# Reading a minibinder's interface with a VapC45 PIN-like domain

An arginine sits in a loop of the target, next in sequence to a phenylalanine and just past a short helix, placing a positive charge beside hydrophobic surface. The target is a VapC45 PIN like domain-containing protein from Hymenobacter, and the binder is a 65-residue minibinder that meets it with two helices.

Target sequence: MSLEPQPDPVFFLDRTVATPRVQAALREQQTAFVSHADLFRPETPDTEWLPAVAARGLCVLTQERRIRYNPLEQQALLASGAGTFIIVAKGLTSAELAACVVRALPRLHRFASRTPRPFLAKVYVDGSVQLLSSPS

Starting binder: QKHLTRKERIKLRKVLDIEQAIKIMEEFIDGIKNGPQSERNKEKIKDYEAKLAKHKEYLEAVKAQ

Structure prediction before any mutation:
């Protein structure tokens, strides 16, 4: 049996996900994370924070569902080097978002450990995770 | 080497991951401190150090369980 802990990603919560309820839920799950507000001013553009986050090996959590349909944004995310999880459920309250994230946590960890960065993946309301895009 | 239970291994992993989050925050704060100093940067350092302190409290709570 291995005595070394297997690495897990530290999650980076963008502004669309970093509600107080999501952060509290992650703390209840003893999950490691940092938020956009922990590292950046609110006005810091994603052209600045995304490369910085990717360089540190953080996995991004976001609700920017329109990324699914924007090839230029997808290419920019992949070019940053980041692993990115897009929560695609629509119309969630903050409590429902937190529940979705908690439900997804085992799959987020498993996906991140198996999938070389960069990647884009979708997270569904039931917590399932599906690859959207990666370099070939 | 000491034999750890499954529960102890999970706790150790969580502690190490939270310590990595704290290290990342410390690196960002250090970067600001090593750059140009202004009143605006001094306020930013205070704000980020308060958030860092909250993550350190979280780490201690996890260790205590």
């Amino acid at each position: 049996m291995s005595l070394e802990p297997q690495p897990d990603p530290v999650f980076f919560l963008d502004r669309t996900v970093a509600t107080p309820r999501v952060q509290a839920a992650l703390r209840e799950q003893q999950t490691a994370f940092v938020s956009h507000a922990d590292l950046f001013r609110p006005e810091t553009p994603d052209t600045e924070w995304l490369p910085a986050v990717a360089a540190r090996g953080l996995c991004v959590l976001t609700q920017e569902r329109r990324i699914r349909y924007n090839p230029l944004e997808q290419q920019a995310l992949l070019a940053s080097g980041a692993g990115t999880f897009i929560i695609v459920a629509k119309g969630l309250t903050s409590a429902e978002l937190a529940a979705c994230v908690v439900r997804a946590l085992p799959r987020l960890h498993r996906f991140a450990s198996r999938t070389p960065r960069p990647f884009l993946a979708k997270v569904y309301v039931d917590g399932s995770v599906q690859l959207l895009s990666s370099p070939s | 080497q000491k034999h750890l239970t499954r529960k102890e291994r999970i706790k150790l992993r969580k502690v190490l991951d939270i310590e990595q989050a704290i290290k990342i925050m410390e690196e960002f704060i250090d970067g600001i401190k090593n750059g140009p100093q202004s009143e605006r940067n001094k306020e930013k350092i205070k704000d980020y150090e308060a958030k860092l302190a909250k993550h350190k409290e979280y780490l201690e709570a996890v260790k205590a369980q």

All structures here are computed, as is every judgment that binding rises, falls or holds; nothing is measured.

At the start, the binder's first helix runs from target P5 and D8 to target L39, F40 and R56. Its second helix returns from the loop arginine, target R41, past target D38 to R27 and Q30. Each round modifies the best design so far.

## Round 1: R to Q at position 13

Placed in the starting design, R to Q at position 13 shifts predicted binding unfavorably. Binder R13, in the first helix, forms a salt bridge with target D8 and a hydrogen bond to the backbone of target Q6. With glutamine, the binder adopts a different pose, where Q13 only grazes target V125. The positive charge probably helps locate this helix, and R13 stays.

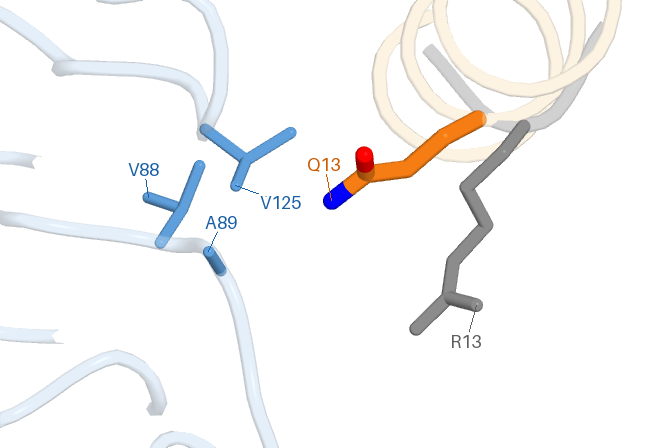
R to Q at position 13, with the old binder laid onto the new pose, the old side chain gray, the new one orange and target V88, A89 and V125 blue. Each close-up shows one of several predicted models, with close polar atoms joined by dashes; only those that persist from model to model count as bonds in the text.

## Round 2: Q to V at position 20

When Q to V at position 20 is introduced, the modelled complex is far weaker. Binder Q20 rests against target V10 from the first helix, whereas the variant has no reliable placement. Valine is shorter and less comfortable in helices, and either property could matter. Q20 stays.

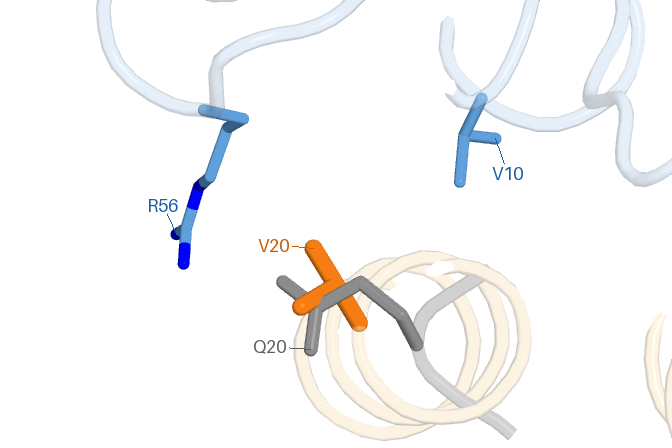
Q to V at position 20, with target V10 and R56.

## Round 3: Y to K at position 48

The variant with Y to K at position 48 is predicted to bind more strongly, and becomes the best design so far. In the second helix, binder Y48 lies against target D38, L39 and F40 and hydrogen-bonds to the R41 backbone. K48 still touches target D38 but bonds to the backbone of A37 and F40, while binder L12 loses contact with target P5. Carbonyls near a helix's end often welcome a positive group, which may explain the gain.

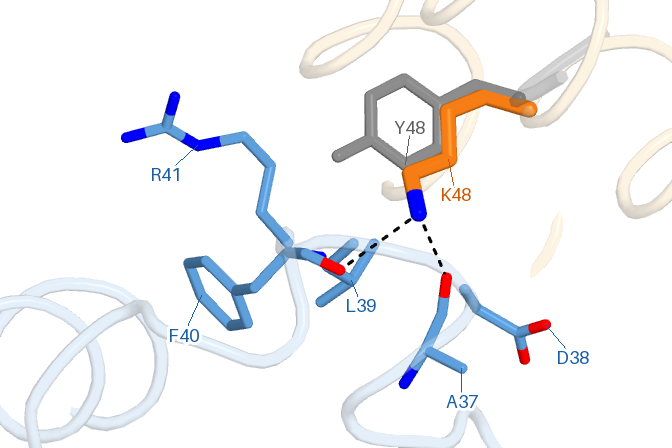
Y to K at position 48, with target A37, D38, L39, F40 and R41.

## Round 4: K to Q at position 54

The computed change in binding for K to Q at position 54 is negligible. Binder K54, in the second helix, has no steady partner, and Q54 only brushes target R27. Binder K51 gains contact with target D38 to no evident benefit, and K54 is retained.

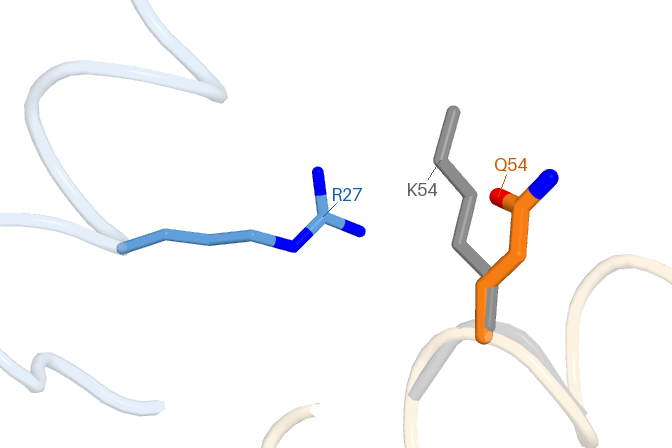
K to Q at position 54, with target R27.

## Round 5: I to V at position 24

In the modelled complex, the variant with I to V at position 24 binds about as favorably as the best design so far. Both side chains reach from the first helix to target L39, R56 and L58, so isoleucine's extra carbon seems dispensable. I24 remains.

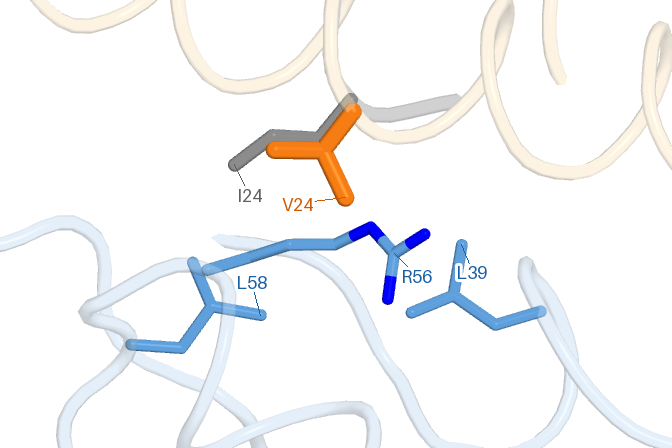
I to V at position 24, with target L39, R56 and L58.

## Round 6: I to M at position 18 and F to Y at position 28

Together, I to M at position 18 and F to Y at position 28 shift predicted binding unfavorably. Both lie in the first helix. Binder M18 keeps isoleucine's contact with target A32 and adds Q30. Binder F28 touches target L39, F40 and R56, but Y28 keeps only L39, and binder Y58 loses its hydrogen bond to the target T31 backbone. The added hydroxyl may fit poorly, though either substitution could be responsible. Neither is kept.

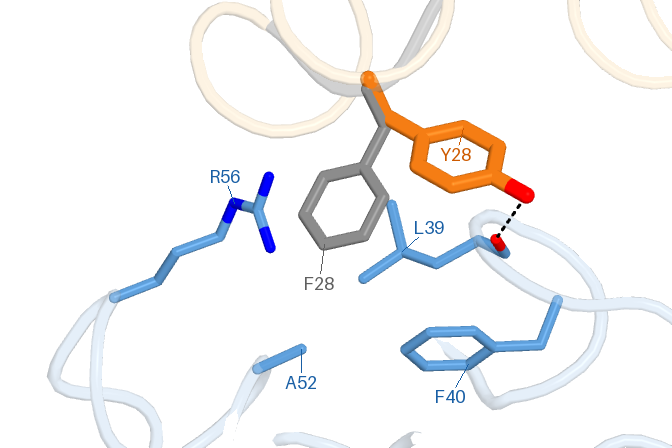
F to Y at position 28, with target L39, F40, A52 and R56.

## Round 7: R to H at position 13 and Q to N at position 65

When R to H at position 13 and Q to N at position 65 are introduced, the predicted complex is far weaker. Beforehand, binder R13 leans on target D8, and the binder's terminal Q65 hydrogen-bonds to target Q30. Both replacements are shorter, and histidine is mostly neutral, but the variant's position is too uncertain to show what is lost. Both are dropped.

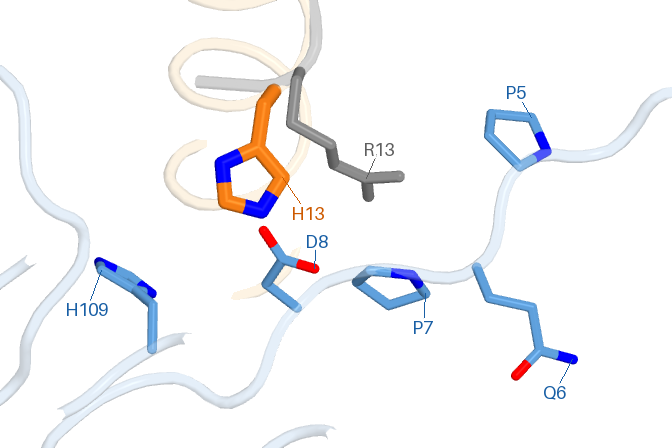
R to H at position 13, laid onto the earlier design's pose, with target P5, Q6, P7 and D8.

## Round 8: I to W at position 24 and K to W at position 48

The variant with I to W at position 24 and K to W at position 48 is expected to be a far weaker binder, and is set aside. Binder I24 nestles against target L39, R56 and L58, while binder K48 bonds to the target backbone. No dependable pose emerges with the tryptophans, whose bulk may crowd either site.

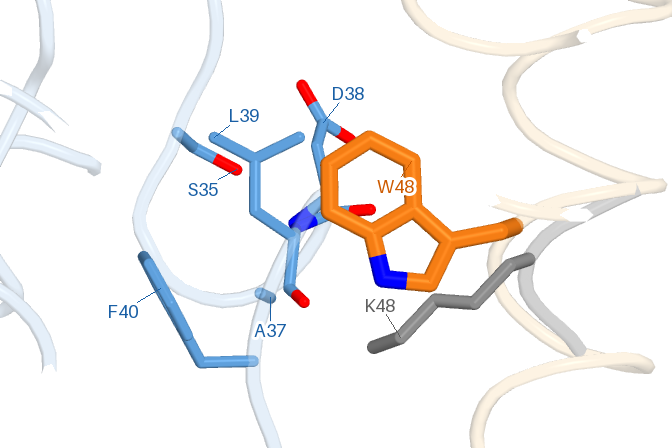
K to W at position 48, laid onto the earlier design's pose, with target A37, D38, L39 and F40.

## Round 9: Q to Y at position 20 and M to E at position 25

For Q to Y at position 20 with M to E at position 25, computed binding falls sharply. In the first helix, binder Q20 touches target P7 and V10, and binder M25 touches target V34 and D38. The variant cannot be placed with confidence. Glutamate beside an aspartate and a hydrophobic valine is plausibly costly, as tyrosine's bulk may be. Neither is carried forward.

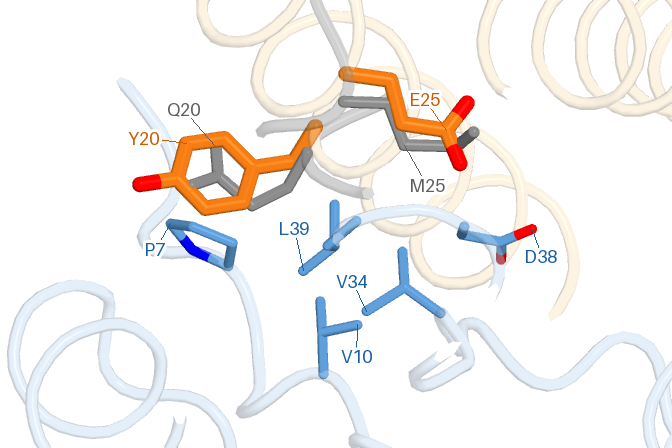
Q to Y at position 20 and M to E at position 25, laid onto the earlier design's pose, with target P7, V10, V34 and D38.

## Round 10: Y to M at position 58

In the model, the variant with Y to M at position 58 binds about as well as the best design so far. Binder Y58, in the second helix, lies against target R27 and Q30 and hydrogen-bonds to the T31 backbone. M58 touches the same residues without that bond, suggesting it is expendable. Elsewhere, gains such as a salt bridge from binder K51 to target D38 accompany losses such as binder I24's contact with target L58. The substitution is not adopted.

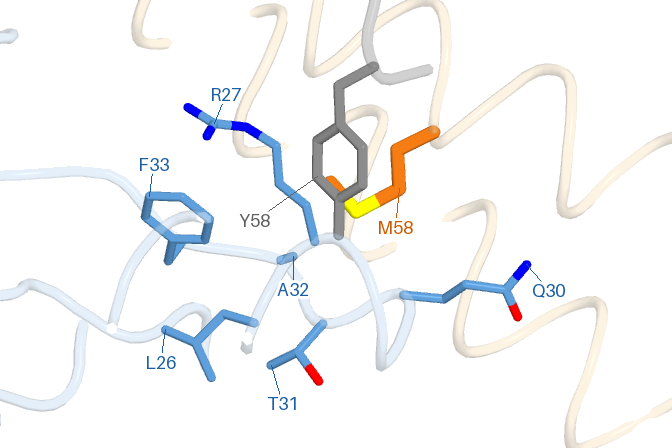
Y to M at position 58, with target R27, Q30 and T31.

## Round 11: L to K at position 16 and F to Y at position 28

Placed in the best design so far, L to K at position 16 and F to Y at position 28 shift predicted binding very unfavorably. Neither residue at binder position 16, in the first helix, holds a steady contact. Binder Y28 touches target L39 and bonds to its backbone but gives up phenylalanine's contacts with F40 and R56. The salt bridge from binder E27 to target R56 also disappears. These losses point toward tyrosine without clearing lysine, and both are discarded.

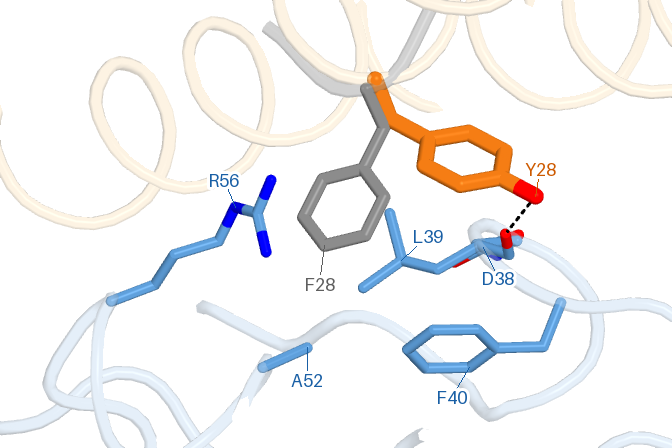
F to Y at position 28, with target D38, L39, F40 and R56.

## Round 12: R to K at position 13

When R to K at position 13 is introduced, the predicted complex is about as tight as before. Binder R13 simply rests on target D8 in the best design so far; K13 adds a salt bridge to it and a hydrogen bond to the target Q6 backbone. Set beside the glutamine result, this suggests that a long, positive side chain is what counts. R13 stays.

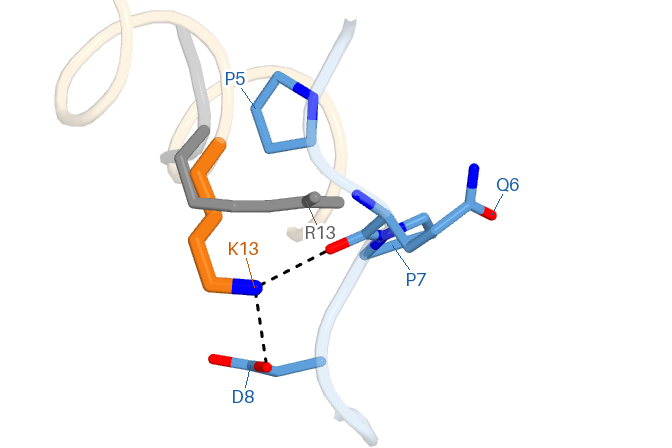
R to K at position 13, with target P5, Q6, P7 and D8.

## Round 13: F to Y at position 28 and V to K at position 62

The variant with F to Y at position 28 and V to K at position 62 is predicted to bind far more weakly, and is not kept. Binder F28 covers target L39, F40 and R56, and binder V62, late in the second helix, meets target Q30. The variant has no trustworthy pose to compare. Y28 has now fared poorly with different partners, which casts suspicion on it, although it is never tested alone.

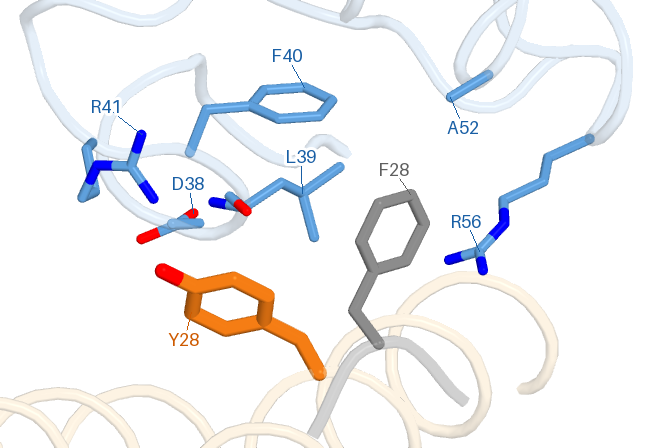
F to Y at position 28, with target L39, F40, R41 and R56.

## Round 14: Y to F at position 58

For Y to F at position 58, computed binding increases, making this the best design so far. Binder F58 keeps contact with target R27 and Q30 and trades the hydrogen bond to T31 for packing. Binder K54 also reaches target R27. Since methionine lacks the hydroxyl too and merely breaks even, the site may prefer a nonpolar ring.

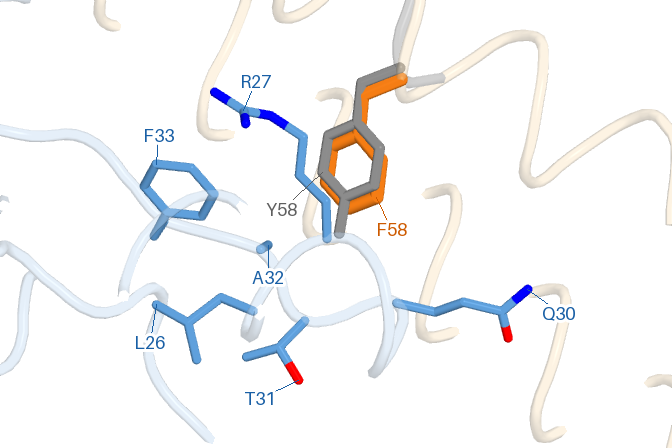
Y to F at position 58, with target R27, Q30 and T31.

## Round 15: Q to G at position 20 and F to S at position 28

As modelled, the variant with Q to G at position 20 and F to S at position 28 binds far less favorably. It removes the side chain touching target V10 and the ring covering target L39, F40 and R56, and no convincing arrangement remains. Lost packing and a floppier helix are both plausible causes. Binder Q20 and F28 stay.

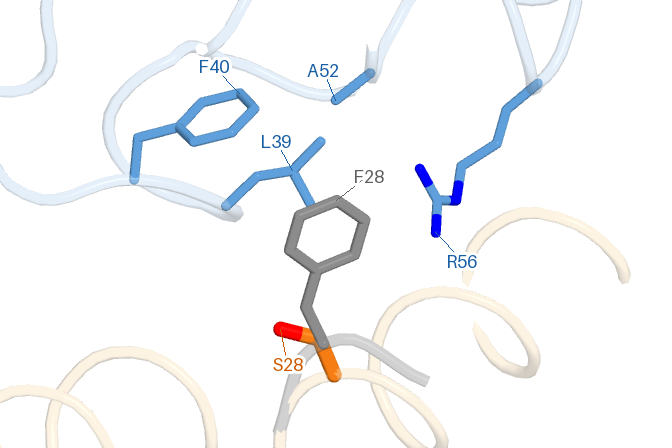
F to S at position 28, laid onto the earlier design's pose, with target L39, F40, A52 and R56.

## Round 16: I to V at position 24

Placed in the design now carrying F58, I to V at position 24 leaves predicted binding about where it was. Binder V24 keeps target L39 and R56 but loses L58, while binder M25 picks up target L39, perhaps compensating. I24 is retained.

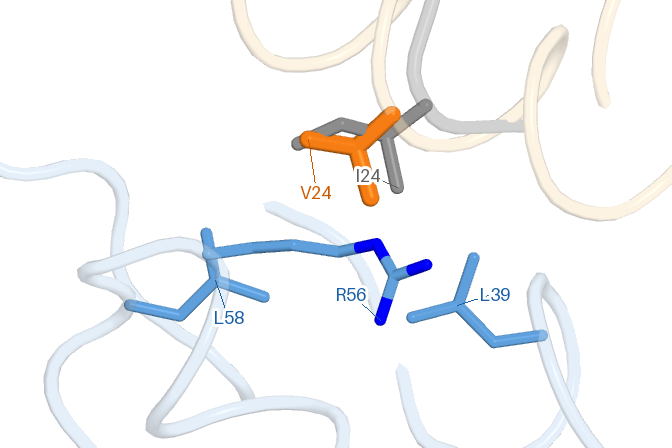
I to V at position 24, with target L39, R56 and L58.

## Round 17: D to G at position 17 and K to D at position 44

When D to G at position 17 and K to D at position 44 are introduced, the predicted complex is tighter, and both are kept. In the second helix, binder K44 holds a positive charge against target R41, whereas D44 forms a salt bridge with it.

In the first helix, binder D17 skims target V10 and A32, and G17 also lightly meets P7 and D8. Binder R13 gains a salt bridge and a backbone-to-backbone hydrogen bond with target D8, and binder L16 settles against target P7. Removing an acid may let that target loop approach, but the contributions of the two substitutions cannot be separated.

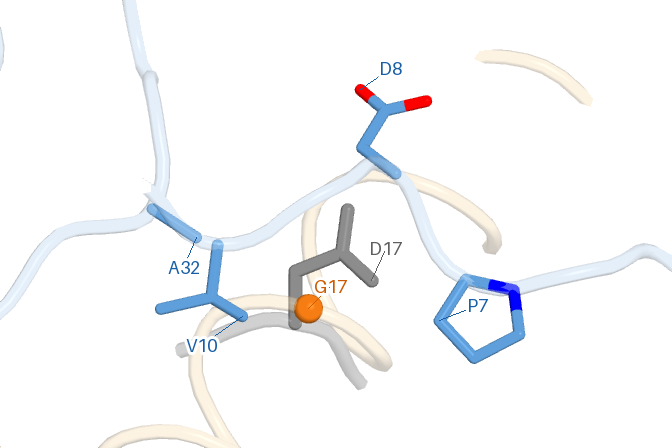
D to G at position 17, with target P7, D8, V10 and A32.

## The resulting design

The best design overall carries G17, D44, K48 and F58, and is predicted to bind far better than the start, with a confidently modelled interface.

Final binder: QKHLTRKERIKLRKVLGIEQAIKIMEEFIDGIKNGPQSERNKEDIKDKEAKLAKHKEFLEAVKAQ

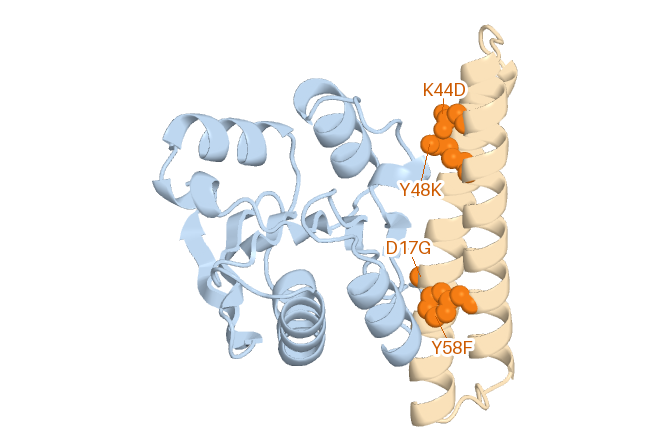
The whole final complex, with the target pale blue, the binder pale orange and side chains that differ from the start as orange spheres.

## What this target wants from a binder

Along the binder's first helix, the predictions favor arginine or lysine at position 13 beside target D8, glutamine at 20 against target V10, and isoleucine or valine at 24 against target L39 and R56. They also support keeping binder M25 and F28 on the surface formed by target V34, L39 and F40, although that evidence comes from paired substitutions.

Along the second helix, they favor lysine at 48 to meet the backbone of target A37 and F40, and phenylalanine at 58 against target R27, Q30 and T31. Aspartate at 44, facing target R41, is favored in combination with glycine at 17.

The predictions argue directly against glutamine at binder position 13 and valine at 20. With less certainty about individual causes, they discourage histidine at 13, glycine or tyrosine at 20, tryptophan at 24 or 48, glutamate at 25, and tyrosine or serine at 28.